The site on this bacterial target, the Pathogenicity locus protein, poses a problem of mixed chemistry. Basic side chains, exposed backbone and hydrophobic groups lie close together across its helices and loops, so a binder has to cover the nonpolar surface while finding partners for the polar groups it takes out of water.

Target sequence: MAFSSNEKELLRTVKGVGPKVIARLEELGFSGFEELAEADARDITKAISEELGASCWRNSPMARAAIEGAIRLAQEKSEGKGS

Starting nanobody (VHH): QVQLQESGGGLVQAGGSLRLSCAASGRMDGDNQMGWYRQAPGKERELVATISDNGVIEYADSVRGRFTIARDNAKNTVYLQMNSLNPEDTAVYYCNALVLSPDDIDEYDYWGQGTQVTVSS

Folding the sequences together gives this model.
Amino acid sequence: MAFSSNEKELLRTVKGVGPKVIARLEELGFSGFEELAEADARDITKAISEELGASCWRNSPMARAAIEGAIRLAQEKSEGKGS
Amino acid sequence: QVQLQESGGGLVQAGGSLRLSCAASGRMDGDNQMGWYRQAPGKERELVATISDNGVIEYADSVRGRFTIARDNAKNTVYLQMNSLNPEDTAVYYCNALVLSPDDIDEYDYWGQGTQVTVSS
């Protein structure tokens, strides 16, 4: 399963998030904002590091902030989480 | 593109010390990690030490307490102080940089050509 075209378009508005970050989220099993809204950014950056091996994803404030932004967007667009 | 240049390798007696340097040139726009790996003849390349640009350090167990990694962020240069060397430390030592791009975060992997460290008994 993959994010919808509309969801991908929205994700691309988040700083640091483009097609490559979206693909990594899909590889981890995220296919919609409802699932992403429930995620923890630390778990995601650690999971990406584990997939890559000796990666600096888990120690990167920039990467952490990008994933947090994606999660916040998903929360805002999901029912029961929007402003 | 990032280019890495190692220096400081050589021949040393067991119990001695060497200091390796690795200077990075090019743009490192984004969070990154630099470090050292080594490869002895007939063995896989293995981690020695890493240091991130925000100061997170990791050592292989085999070198902890004997080796010290340090980084000069202004010069994008890492140093490996190797003390109490033994013949099992003999290897080619490779500088490595992992760089996360800022716009669509992706990890880029750069390696130096390697520098030989030989520890004689």

Every structure and every effect on binding described here is computed, not measured. Residues are numbered sequentially along each chain, without an antibody numbering scheme.

In the starting model, the nanobody's CDR3 reaches from target Gly16, Lys20 and Arg24 across to target Ser55, Cys56 and Trp57. CDR1 meets target Cys56, Ser60 and Met62, and CDR2 meets target Asn59. All replacements are in the binder, and each step is built on and compared with the reference, the best design so far.

## Step 1: Positions 105, 106 and 107

Changing isoleucine 105 to leucine, aspartate 106 to glutamate and glutamate 107 to methionine is predicted to be very damaging. In the reference, Ile105 lies against target Trp57, Met62 and Ala63, Asp106 pairs with target Lys20 and Arg24, and Glu107 hydrogen-bonds to target Ser55 and Cys56. The variant cannot be placed reliably, and no single replacement can be blamed.

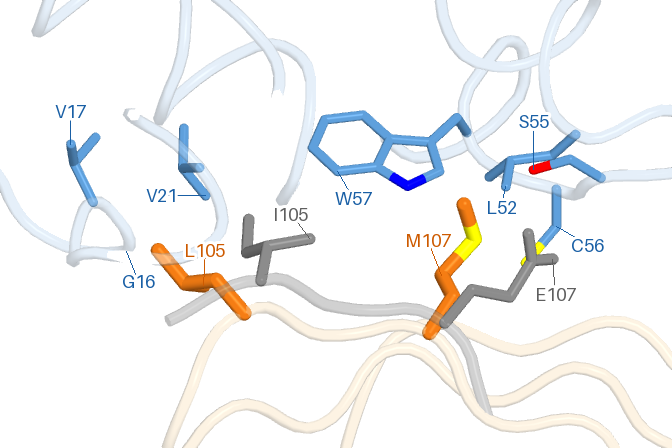
Isoleucine 105 to leucine and glutamate 107 to methionine, overlaid on the reference pose near target Gly16, Ser55 and Trp57, with old side chains gray, new ones orange and target residues blue. Throughout, dashed lines are the polar contacts of just the one model drawn; the description keeps to bonds found in a majority of the models.

## Step 2: Position 107

Glutamate 107 to glycine ranks far lower than the reference. It removes the side chain that bonds to target Ser55 and the backbone of target Cys56, and the model finds no convincing complex. Lost polar contacts are a plausible cause, though glycine may also loosen CDR3.

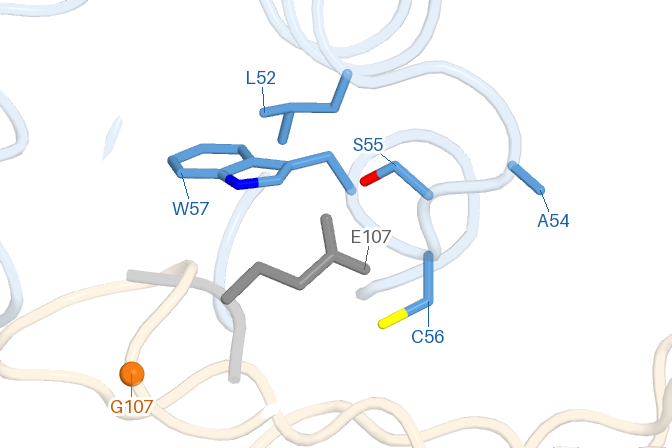
Glutamate 107 to glycine, overlaid on the reference pose beside target Ser55, Cys56 and Trp57.

## Step 3: Position 101

Serine 101 to lysine is predicted to be harmless, but brings no gain and is not kept. Both side chains only graze target Met62, so the added length and charge probably stay in solvent.

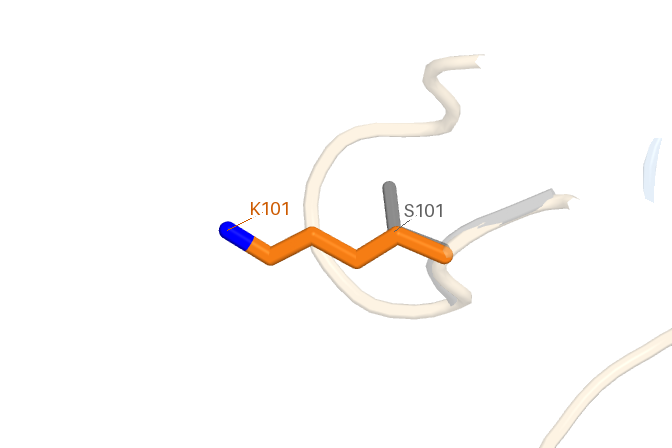
Serine 101 to lysine, with no target residue near enough to draw.

## Step 4: Position 104

Aspartate 104 to glutamine comes out far behind in the prediction. The aspartate hydrogen-bonds to the backbone of target Gly18, Lys20 and Val21 at the start of a helix, where free NH groups and the helix dipole suit a carboxylate. Glutamine, longer and neutral, merely rests on target Gly18, and losing this helix cap probably explains the drop. The salt bridge from binder Asp106 to target Arg24 also goes.

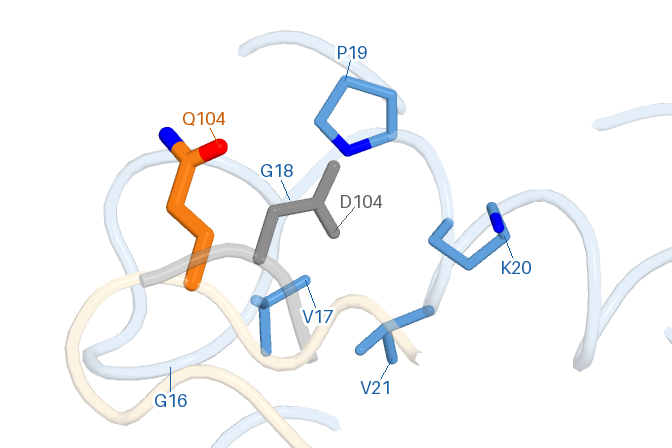
Aspartate 104 to glutamine beside target Gly18, Pro19, Lys20 and Val21.

## Step 5: Positions 98, 102 and 106

Leucine 98 to asparagine, proline 102 to valine and aspartate 106 to threonine are together predicted to be helpful, and this design becomes the reference.

Where Leu98 simply leans on target Ser55, asparagine adds hydrogen bonds to that serine and to the backbone of target Cys56. Val102 settles against target Met62, which proline hardly reaches. Thr106 stays against target Lys20 but gives up the aspartate's salt bridges.

The surroundings shift too. Binder Gln33 now bonds to the backbone of target Ala54, binder Glu58 pairs with target Arg58, and binder Glu107 lets go of target Ser55 and Cys56. Better polar matching may outweigh the lost charge pairs, but the credit belongs to the set.

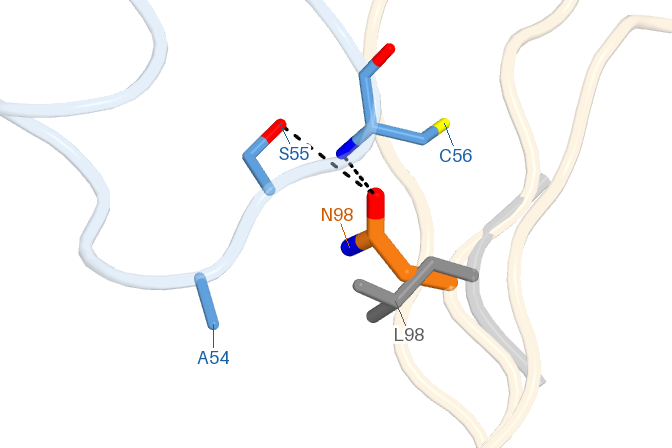
Leucine 98 to asparagine beside target Ala54, Ser55 and Cys56.

## Step 6: Position 98

Asparagine 98 to glutamate scores above the reference and is carried forward. Glutamate keeps the hydrogen bonds to target Ser55 and the Cys56 backbone and also lies against that cysteine, while binder Leu100 loses touch with target Met62. The longer side chain seems to deliver its acceptor oxygens with a closer fit, although the charge may contribute as well.

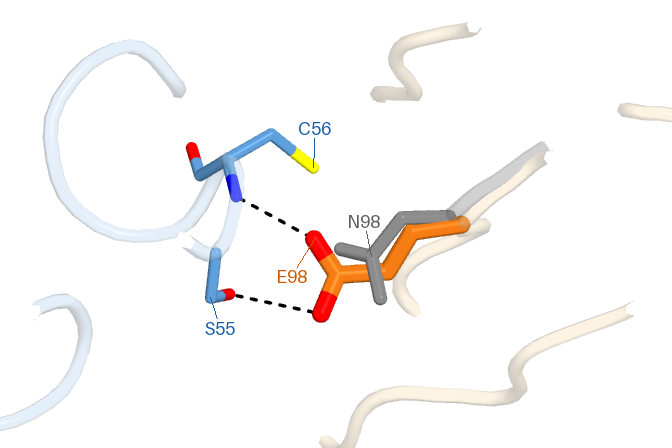
Asparagine 98 to glutamate beside target Ser55 and Cys56.

## Step 7: Positions 32, 100 and 106

With asparagine 32 to tyrosine, leucine 100 to arginine and threonine 106 to tyrosine, the design ranks much lower. No dependable pose emerges. In the reference, Asn32 is peripheral, Thr106 touches target Lys20, and Leu100 covers target Cys56 and Trp57. Putting a charge on that nonpolar patch is a likely problem, but either bulky tyrosine could also interfere.

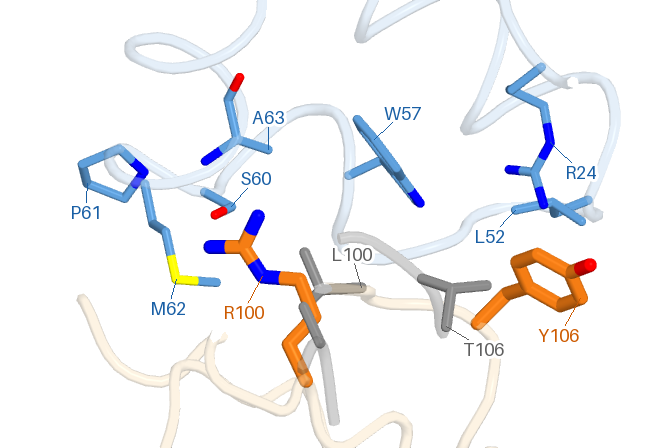
Leucine 100 to arginine and threonine 106 to tyrosine, overlaid on the reference pose near target Arg24, Trp57 and Met62.

## Step 8: Positions 52, 54 and 106

Serine 52 to arginine, asparagine 54 to arginine and threonine 106 to valine together come out behind. In CDR2, Arg52 takes over the hydrogen bond that Asn54 makes to the backbone of target Asn59, and Arg54 lies on target Pro61. Val106 touches target Lys20, as threonine does. However, binder Val56 loses target Asn59 and binder Glu98 loses its packing against target Cys56, so the new contacts may come at the expense of better ones.

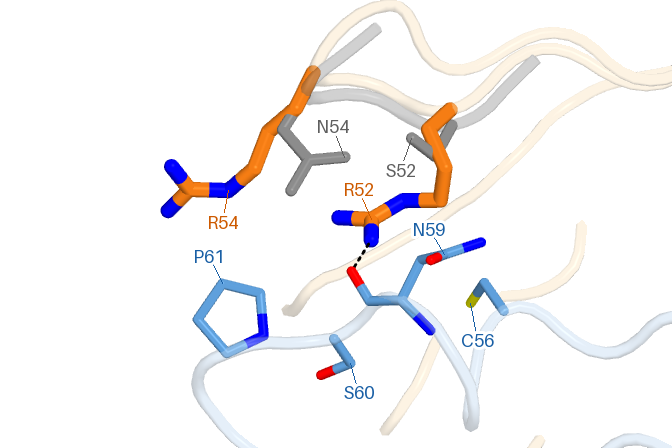
Serine 52 to arginine and asparagine 54 to arginine near target Cys56, Asn59 and Pro61.

## Step 9: Position 100

Leucine 100 to glutamine is predicted to be very harmful. Glutamine still reaches target Cys56 and even gains a hydrogen bond to target Ser60, but it no longer covers target Trp57. A polar bond appears to be poor compensation for hydrophobic contact with the tryptophan.

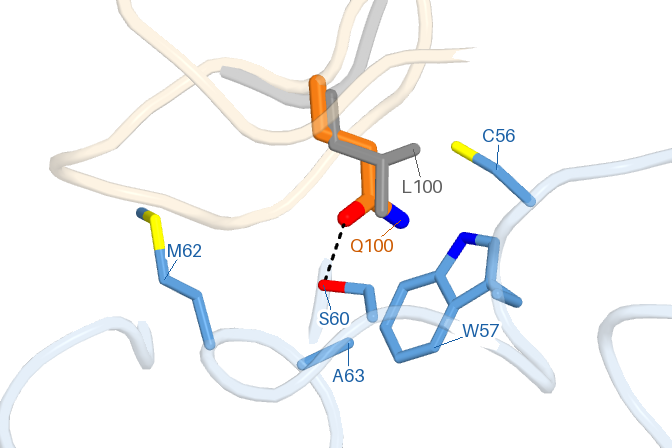
Leucine 100 to glutamine among target Cys56, Trp57 and Ser60.

## Step 10: Position 104

Aspartate 104 to arginine scores below the reference. The helix cap disappears, and binder Thr106 and Tyr108 both lose target Lys20. Arginine instead bonds to the backbone of target Arg12, which brings like charges close together. That bond, with new packing by binder Ile105 and Glu107, may be why the penalty is milder than glutamine's, although the references differ.

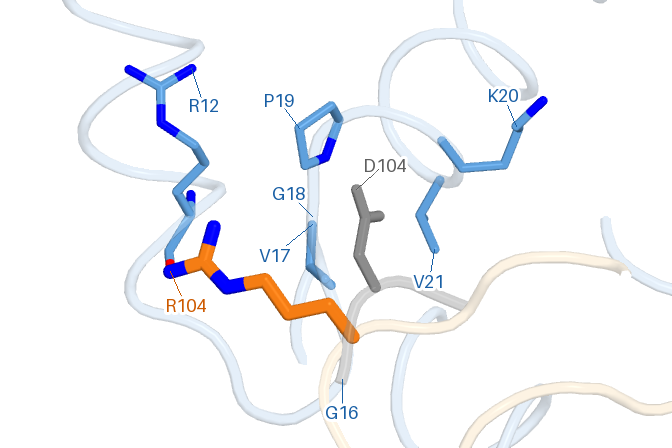
Aspartate 104 to arginine near target Arg12, Gly18 and Lys20.

## Step 11: Position 101

Changing serine 101 to leucine is predicted to be harmful. Like serine, leucine only brushes target Met62. Elsewhere, binder Tyr108 loses its hydrogen bond to target Lys20, while binder Tyr37 gains one to the backbone of target Gly53. The contacts do not clearly explain why lysine is tolerated here and leucine is not.

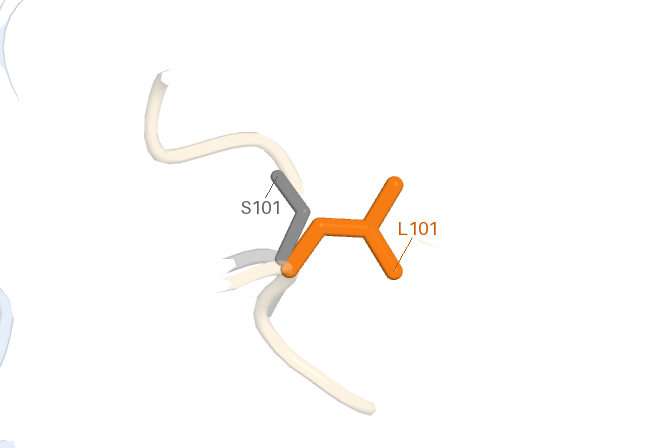
Serine 101 to leucine, with no target residue within drawing distance.

## Step 12: Position 107

Glutamate 107 to threonine ranks far lower. In the current reference, the glutamate forms a salt bridge with target Arg24, lies against target Leu52 and hydrogen-bonds to target Trp57. Threonine makes only glancing contact and appears to lack both the reach and the charge for the job, as glycine does in the earlier setting.

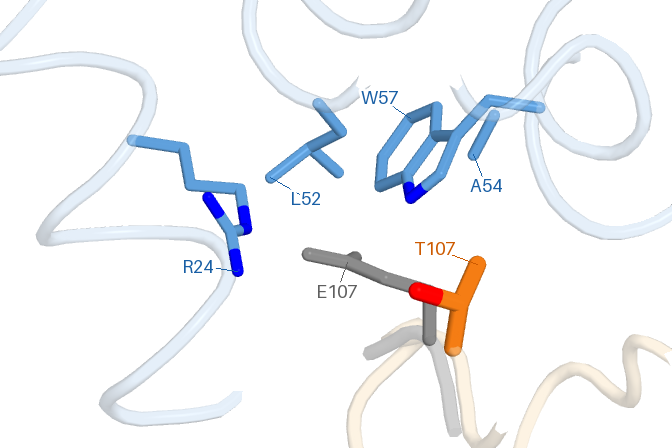
Glutamate 107 to threonine near target Arg24, Leu52 and Trp57.

## Step 13: Position 105

The replacement of isoleucine 105 to tryptophan is predicted to be severely damaging. Isoleucine fits among target Trp57, Met62 and Ala63 while its backbone bonds to that of target Gly16. With tryptophan the docking becomes uncertain, which suggests that the hollow cannot take an indole ring.

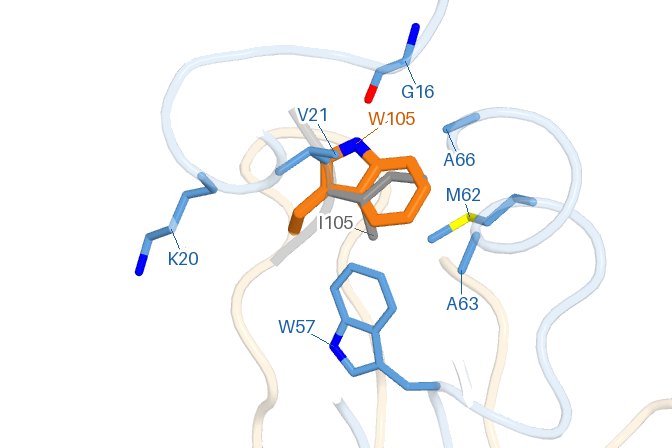
Isoleucine 105 to tryptophan among target Gly16, Val21, Trp57 and Met62.

## Step 14: Positions 33, 103 and 105

Glutamine 33 to asparagine, aspartate 103 to glutamate and isoleucine 105 to leucine together score far below the reference. Asn33 misses the backbone of target Ala54, and Glu103 remains marginal. Leu105 occupies the hydrophobic hollow but loses the backbone bond to target Gly16, and neighbouring binder Asp104 slips off target Gly18 and Pro19. Leucine's different branching may displace the loop, though this step does not isolate it.

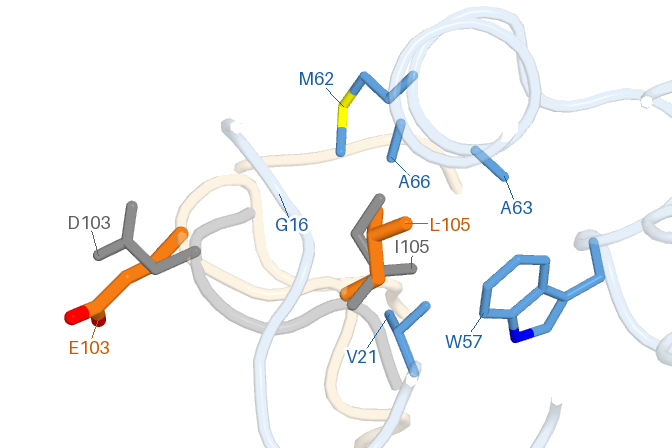
Isoleucine 105 to leucine and aspartate 103 to glutamate near target Gly16, Trp57 and Met62.

## Step 15: Positions 100, 103 and 105

Combining leucine 100 to serine, aspartate 103 to lysine and isoleucine 105 to leucine leaves the design far behind in the prediction. There is no trustworthy pose to read. Binder Leu100 and Ile105 both contact target Trp57 in the reference, so disturbing them together is plausibly costly. The effect of reversing the charge at 103 cannot be separated out.

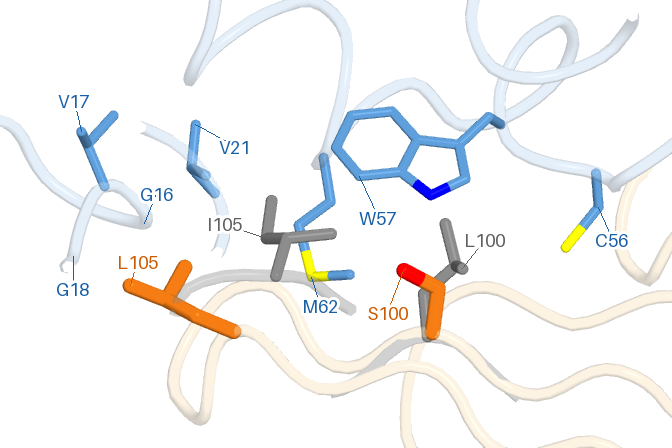
Isoleucine 105 to leucine and leucine 100 to serine, overlaid on the reference pose near target Gly16, Cys56 and Trp57.

## Step 16: Position 104

Aspartate 104 to leucine ranks much lower, and the model cannot settle on a complex. Leucine branches as aspartate does, but its side chain cannot accept hydrogen bonds from the backbone of target Gly18, Lys20 and Val21. Taken with glutamine and arginine, this points to a need for a short, negative helix cap.

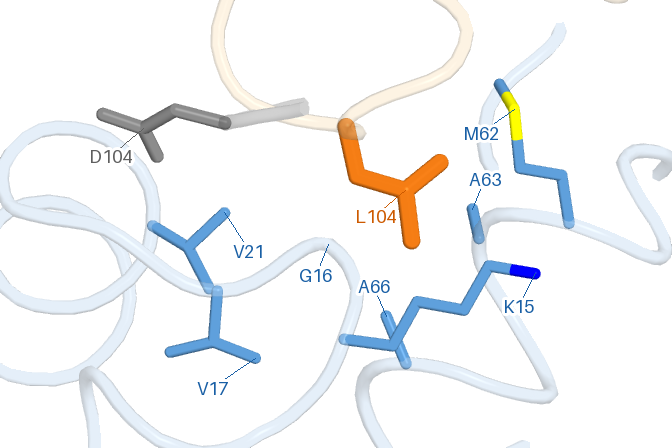
Aspartate 104 to leucine, overlaid on the reference pose with target Lys15, Gly16, Val17 and Val21.

## Step 17: Positions 101, 103 and 106

Serine 101 to tyrosine, aspartate 103 to serine and threonine 106 to glutamine are jointly predicted to be very damaging. Positions 101 and 103 stay at the fringe, and Gln106 still touches target Lys20. Binder Tyr108 loses its hydrogen bond to that lysine, as in steps 10 and 11, but so small a change hardly explains so large a drop.

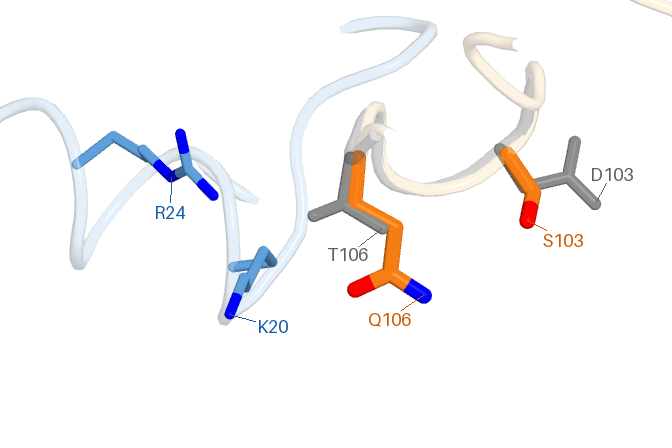
Threonine 106 to glutamine and aspartate 103 to serine, with target Lys20 and Arg24.

## Step 18: Position 33

On its own, glutamine 33 to asparagine comes out behind. The shorter amide keeps both the bond to the backbone of target Ala54 and the contact with target Cys56, and binder Leu47 and Leu100 even gain packing. The contacts therefore leave the penalty unexplained.

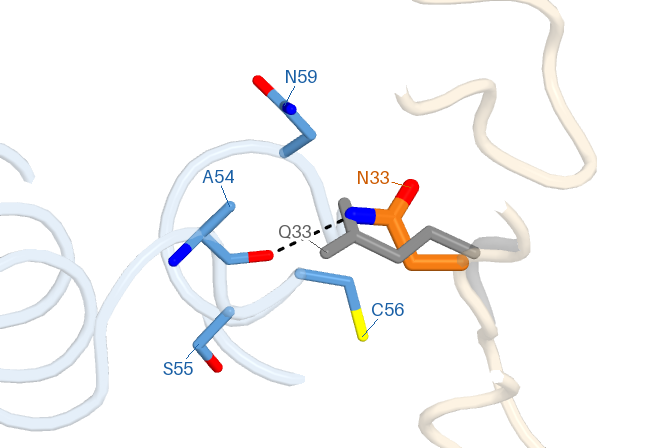
Glutamine 33 to asparagine beside target Ala54, Ser55 and Cys56.

## The resulting design

The best design is that of step 6, which ranks far higher than the start in the prediction. It carries leucine 98 to glutamate, proline 102 to valine and aspartate 106 to threonine, and its interface is modelled with confidence.

Final sequence: QVQLQESGGGLVQAGGSLRLSCAASGRMDGDNQMGWYRQAPGKERELVATISDNGVIEYADSVRGRFTIARDNAKNTVYLQMNSLNPEDTAVYYCNAEVLSVDDITEYDYWGQGTQVTVSS

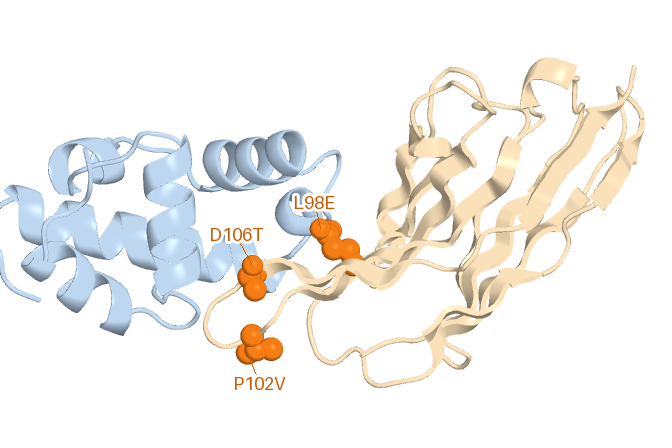
The whole final complex, with the target pale blue, the binder pale orange and the side chains that differ from the start as orange spheres.

## What this target wants

The predictions favor an interface carried by CDR3, with acidic groups in particular places: Asp104 capping the target helix that begins at Pro19, Glu107 reaching target Arg24 and Trp57, and Glu98 bonding to target Ser55 and Cys56. Alongside these they favor aliphatic side chains, with Leu100 on target Trp57 and Ile105 in the adjoining hollow. Val102 and Thr106 belong to the preferred design, though neither is tested alone.

In support, the modelled binder keeps Asp31 at target Ser60 and Met62, Gln33 at target Ala54, Asn54 and Val56 at target Asn59, Glu58 at target Arg58, and Tyr108 at target Lys20.

The predictions disfavor giving up the aspartate at 104, shortening 107 or 33, making 100 polar, and enlarging 105. They also go against leucine at 101 and, on the evidence of combinations only, leucine at 105 and arginines in CDR2. In these models, extra contacts elsewhere do not make up for losing a well-matched anchor.